Q: What surface does the binder cover on its target, the small ribosomal subunit protein uS5 from the Parcubacteria group?

The target sequence is MQPRRGPHQHQGDRGQRRSEFDQKVLDIRRTARVVAGGRRFSFRATVVVGDRNGRVGLGIGKGVSVAEAVEKGAFQAKKEVFSFPLNEARTVVHETEAKFAAARVVLKPAREGRGLIAGGPVRVIADLGGIRNLTAKILGRTPNKLNNAKATIEALKQLRKKEPRAVPQGK

The starting binder, a 71-residue minibinder, is ESLEELKEKERILEIMLQATMDKFKAALERDDMSKKEKRAYIELIDALQELIDETMDEIEEAEAEEAAENQ

Folding the sequences together gives this model.
Amino acid sequence: MQPRRGPHQHQGDRGQRRSEFDQKVLDIRRTARVVAGGRRFSFRATVVVGDRNGRVGLGIGKGVSVAEAVEKGAFQAKKEVFSFPLNEARTVVHETEAKFAAARVVLKPAREGRGLIAGGPVRVIADLGGIRNLTAKILGRTPNKLNNAKATIEALKQLRKKEPRAVPQGK
Amino acid sequence: ESLEELKEKERILEIMLQATMDKFKAALERDDMSKKEKRAYIELIDALQELIDETMDEIEEAEAEEAAENQ
């Protein structure tokens, strides 16, 4: 029934578009600046990008409009994309913990079917990274979404695929 | 418009902008906002900021005129 072999199987969707990353806005803040004519305001957007397959990036953009800030944030996030190991259960390969300023985040593996049990910024980053099973906690008391996101990124960067860690008491 | 009326307008616009931003941030946390809804929030926030900037320009102009007229 199906002609398998065209000399040129239609190029259809390659499974990878011009933008291979989905993006989500994590936070928008309004910032004041002092200029010659008085005080003006701009926006800062915190944007996460990811391919849902072990690659994720975090970026910050500033602009006189939210639209501009988001566009710049997404552009910067794509430049900061990194890879982390993602196992077949779609979870992190081992437990990690990281801090950034007052933010502190712990990521723990979870069994298939457990789902993504994570708070705000961690959930957004995990989702865009393709993590489907995770137990995570935001241990820092700060409500600062950017710092919590940065701590999450640092925790993901600590993931190592190869060998089980020998002992939790690293030096 | 008088200087006092312009300052009141700016204050009200700031309240409206902050309320809109709070709603947008809450919707971002729910992570179920359509692309259309996100665009509408961004357009509204940007429009309110533009009105605030215009109002601040008018306030600066009115203050300069009053200073020039107070011998």

A: Its two helices lie across the target's strands at V25, I28 and F43 and a helix at V66 and A67, with the basic R30, R40 and K145 nearby. All structures and binding outcomes here are computed, not measured.

Q: The binder's K25 hydrogen-bonds to the backbone of target I28, and its L28 packs against target V25. Do K25H and L28I together reduce predicted affinity?

A: Yes, sharply. No reliable pose emerges, and the effects of the two substitutions cannot be separated here.

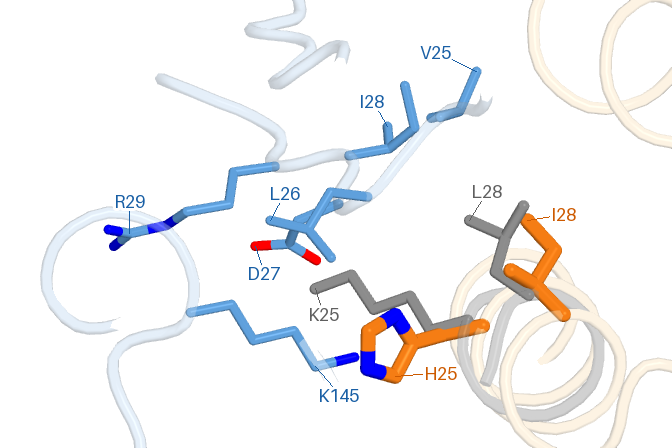
K25H and L28I overlaid on the parent pose near target V25 and I28, with old side chains gray, new ones orange and target residues blue. The close-ups each come from a single predicted structure, whose polar contacts are dashed; the text follows the consensus of the predictions, so the two can differ.

Q: How would K25H alone, at that same backbone contact, change engagement?

A: It greatly weakens predicted engagement, again leaving no dependable pose. Histidine probably cannot reach the backbone as the long, flexible lysine does.

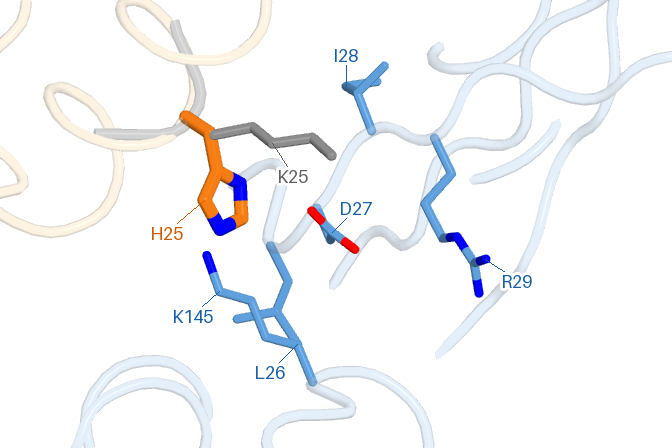
K25H overlaid on the parent pose near target D27, I28 and R29.

Q: Binder D46 sits against target S65 and V66 and hydrogen-bonds to the backbone of V66 and A67. True or false: D46F would cost some binding.

A: True, much of the predicted binding is lost. Phenylalanine touches only S65. Aspartate likely caps the exposed backbone NH groups at the start of the target helix, which an aromatic ring cannot do.

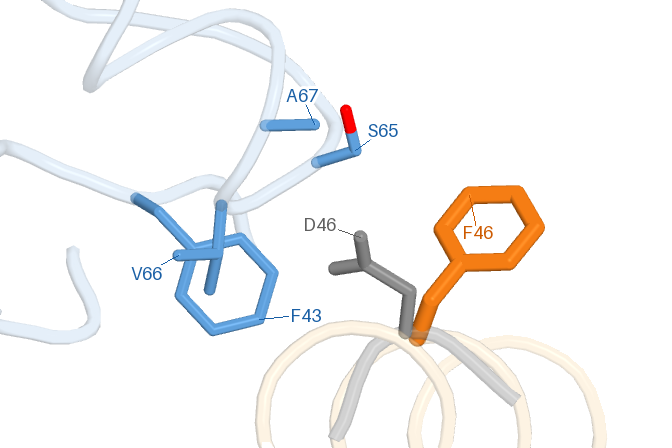
D46F beside target S65, V66 and A67.

Q: Binder L44 has no steady target contact, while I45 packs against target F43 and V66. Do L44R and I45V make a weaker binder?

A: No, a stronger one is predicted, and this mutant becomes the parent sequence. V45 keeps both contacts, R44 gains none, and binder D31 switches its salt bridge from target K24 to R123. The smaller valine may let the helix settle better, but neither substitution can be credited alone.

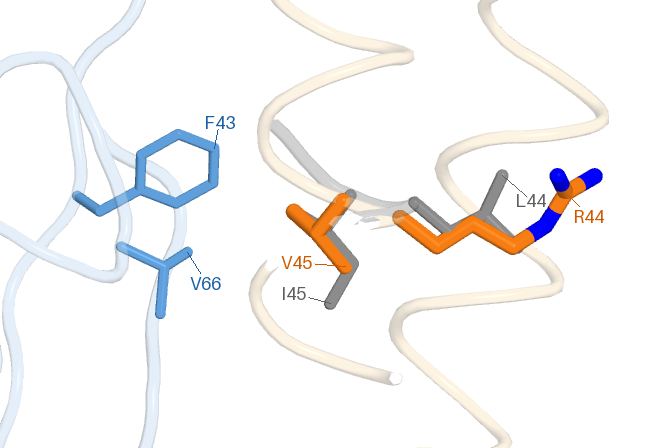
L44R and I45V with target F43 and V66.

Q: Binder L17 rests on target R30, and K25 bonds to the target backbone near the like-charged R29. Do L17G and K25M do anything to binding?

A: Yes, they weaken it severely in the prediction, and no pose is convincing. Glycine removes a packing side chain and tends to destabilize helices, while methionine lacks lysine's hydrogen-bond donor. Either could matter.

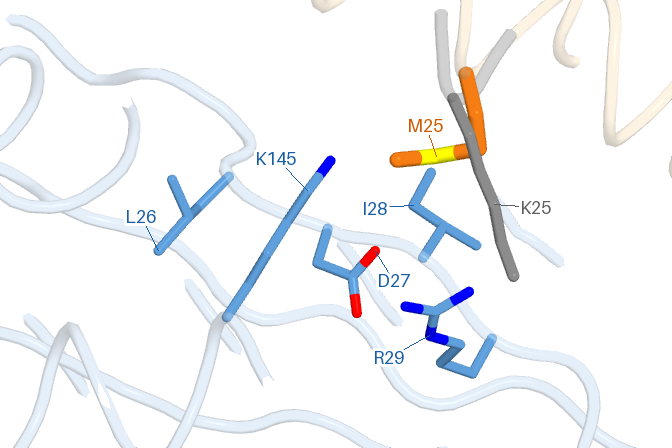
K25M near target D27, I28 and R29.

Q: Binder E29 packs against target K145 and forms a salt bridge with it. Does E29D reduce affinity?

A: No, predicted affinity stays about the same, so the parent sequence stands. The shorter aspartate gives up the packing but keeps the salt bridge, suggesting that either acid serves.

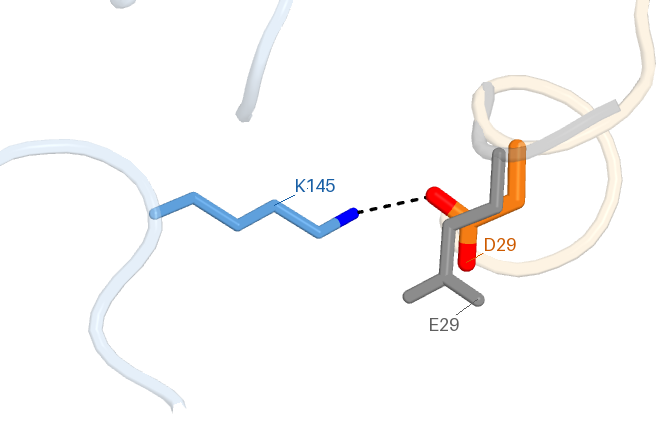
E29D beside target K145.

Q: Binder Y41 makes no steady contact with the target. How would Y41H change engagement?

A: Modelled engagement is essentially unchanged, and the substitution is not kept. Histidine makes no steady contact either, which probably explains the tolerance.

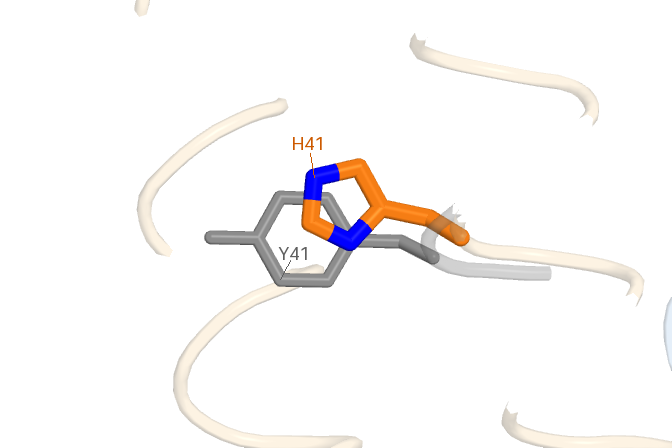
Y41H, with no target residue close enough to be drawn.

Q: Binder L28 packs against target V25. True or false: L28M would cost some binding.

A: True, predicted binding falls. Methionine still touches V25, so the contacts don't explain the loss. Leucine's less flexible, branched shape may simply fit better.

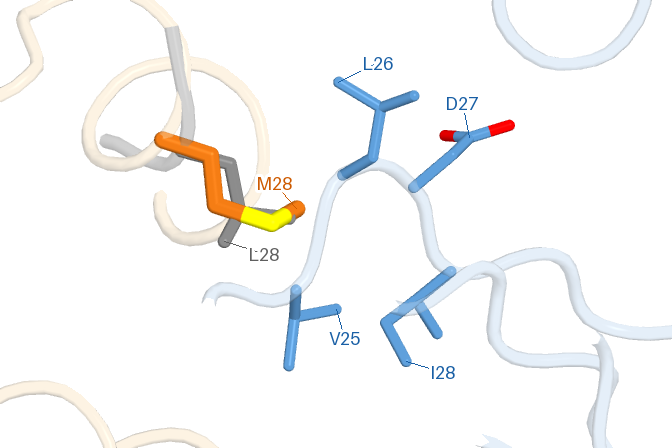
L28M near target V25, D27 and I28.

Q: Binder D46 bonds to the backbone of target V66 and A67, while D53 only grazes target R40. Do D46H and D53R make a weaker binder?

A: Yes, a far weaker one is predicted. Neither new residue holds a steady contact. Elsewhere the interface shifts: binder F24 leaves target I28, binder I42 leaves target A67, and binder E10 pairs with target R39. Losing the helix cap would fit the D46F result, though adding an arginine near R40 may also hurt.

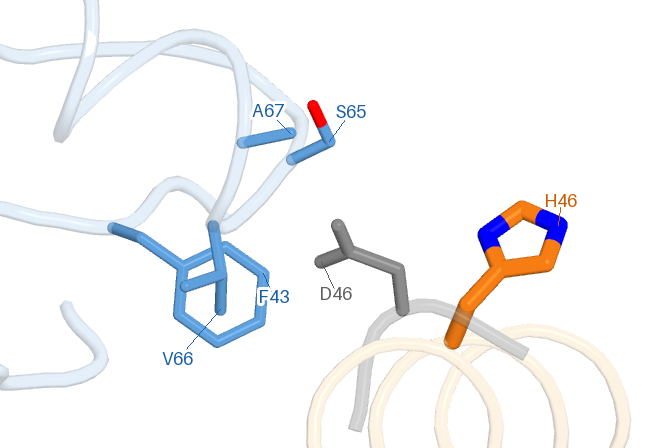
D46H near target S65, V66 and A67.

Q: Binder E14 forms a salt bridge with target R30. Binder E60 forms another with target R40 and touches G37. Do E14Y and E60Q do anything to binding?

A: Yes, they are predicted to weaken it. Y14 packs on target F41 instead, and Q60 only brushes its neighbors. Binder Q18 replaces Q49 as R30's hydrogen-bond partner. Losing both salt bridges is a plausible cause, though their shares are unknown.

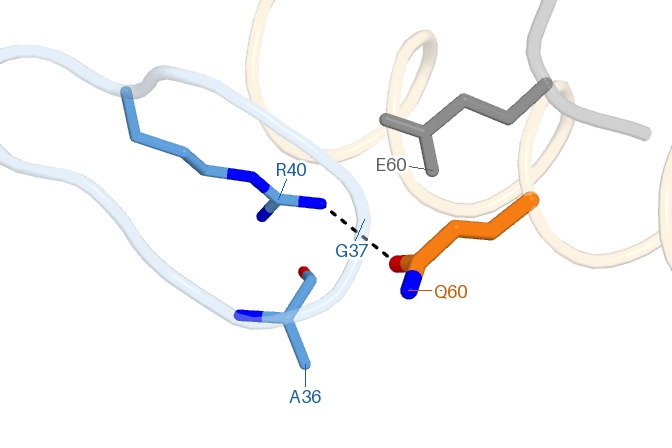
E60Q near target A36, G37 and R40.

Q: Binder Q49 hydrogen-bonds to target R30 and packs on F43. Does Q49F reduce affinity?

A: Yes, predicted affinity drops steeply, with no trustworthy pose. Phenylalanine cannot accept that hydrogen bond and may be too bulky for the space.

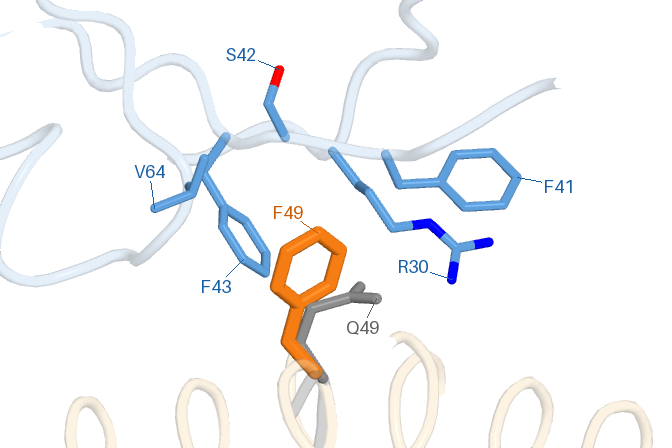
Q49F near target R30, F41, F43 and V64.

Q: Binder E14 pairs with target R30, and K38 lightly touches target Q23 and V25. How would E14Q with K38R change engagement?

A: Predicted engagement is about the same, and neither is carried forward. Q14 hydrogen-bonds to R30, R38 packs on V25, and binder M21 gains contact with target R29. A neutral polar partner may satisfy R30, or a loss there may be offset by the new packing.

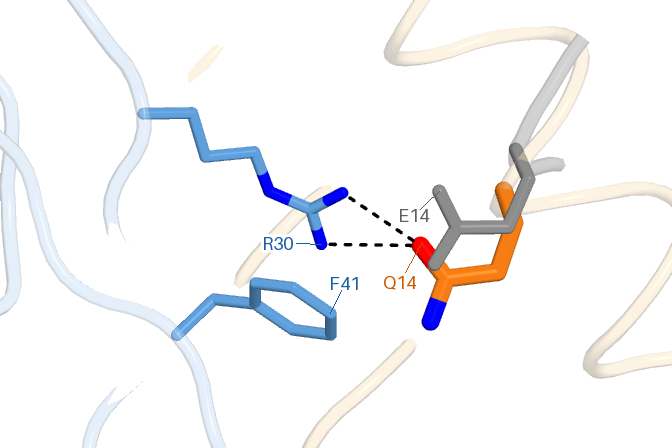
E14Q beside target R30 and F41.

Q: Binder I42 packs against target V66 and A67. True or false: I42M would cost some binding.

A: True, and the computed loss is large. Methionine touches the same residues, so the contacts offer no explanation. Isoleucine's compact shape may suit this small hydrophobic patch better.

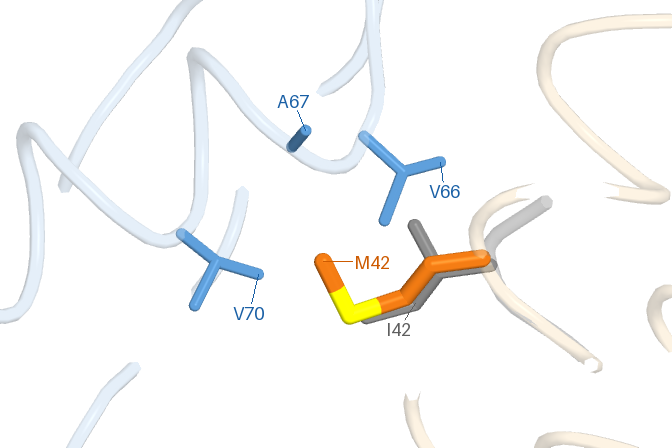
I42M against target V66, A67 and V70.

Q: Binder K25 bonds to the backbone of target I28, close to R29. Does K25M alone make a weaker binder?

A: Yes, much weaker in the prediction. Methionine packs on I28 but makes no hydrogen bond. As with histidine, losing lysine's long-reaching donor seems to outweigh any relief of charge repulsion.

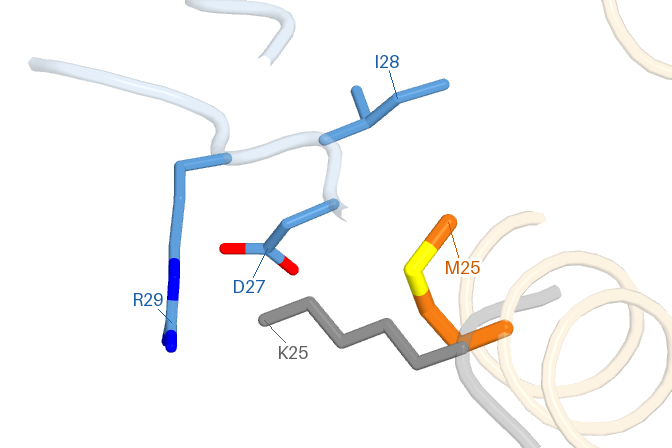
K25M beside target D27, I28 and R29.

Q: Binder L28 packs on target V25, and I52 just reaches target R30. Do L28Y and I52Y do anything to binding?

A: Yes, predicted binding is far weaker, and no pose is credible. Either large ring could crowd the interface.

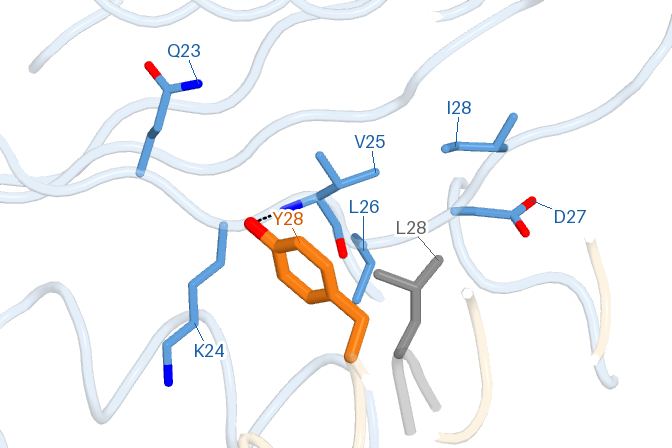
L28Y near target K24, V25 and D27.

Q: Binder K38 makes only glancing contact with target Q23 and V25. Does K38L reduce affinity?

A: No, it raises predicted affinity, and this mutant becomes the parent sequence. Leucine packs on V25. Arginine also reached V25, with no net gain alongside E14Q, so the benefit may come from covering the valine with an uncharged, hydrophobic side chain.

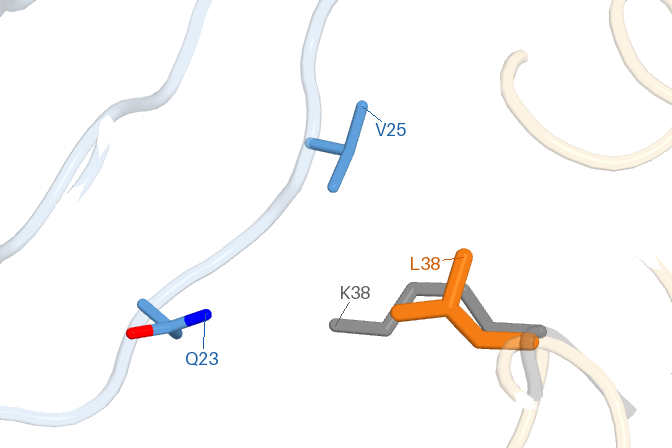
K38L beside target Q23 and V25.

Q: Binder E14 still forms its salt bridge with target R30. How would E14W change engagement?

A: It weakens modelled engagement greatly. Tryptophan packs on target F41, and R30 trades binder Q49 for Q18, just as in the tyrosine mutant. Aromatic packing apparently cannot replace a polar partner for R30.

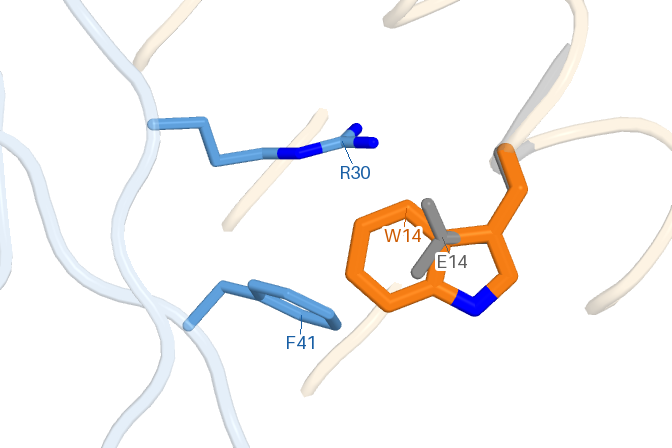
E14W near target R30 and F41.

Q: Which design is best overall?

A: The one carrying K38L, L44R and I45V. It is predicted to bind far better than the start, with a confidently modelled interface.

Its sequence is ESLEELKEKERILEIMLQATMDKFKAALERDDMSKKELRAYIERVDALQELIDETMDEIEEAEAEEAAENQ

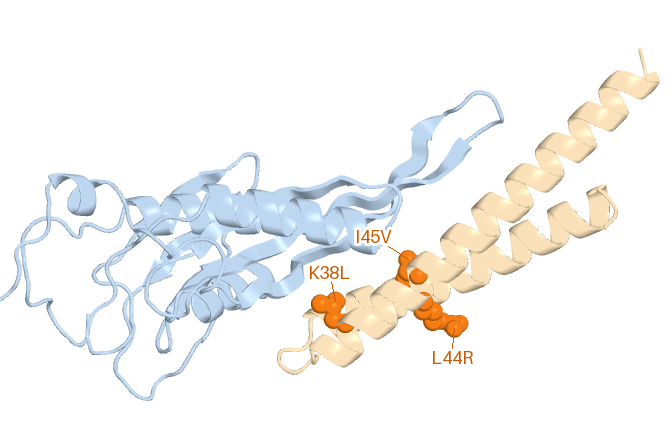
The final complex, with the target pale blue, the binder pale orange and side chains that differ from the start as orange spheres.

Q: What does this target want from a binder?

A: The predictions favor aliphatic side chains of modest size on its hydrophobic patches: binder L28 and L38 on target V25, I42 on V66 and A67, and V45 on F43 and V66. Binder M21 and F24 cover target I28, though neither was varied.

They also favor well-placed polar groups: binder D46 for the backbone of target V66 and A67, and Q49 plus glutamate, or perhaps glutamine, at 14 for target R30. Binder K25 resists both replacements tried, although its hydrogen bond is not among the final model's contacts. Around the edge, binder acids meet target bases, with either acid at 29 for K145, D31 for R123, and D57 and E60 for R40.

The predictions argue against aromatic rings at binder positions 14, 46 and 49, against histidine or methionine at 25, and against methionine in place of the branched side chains at 28 and 42.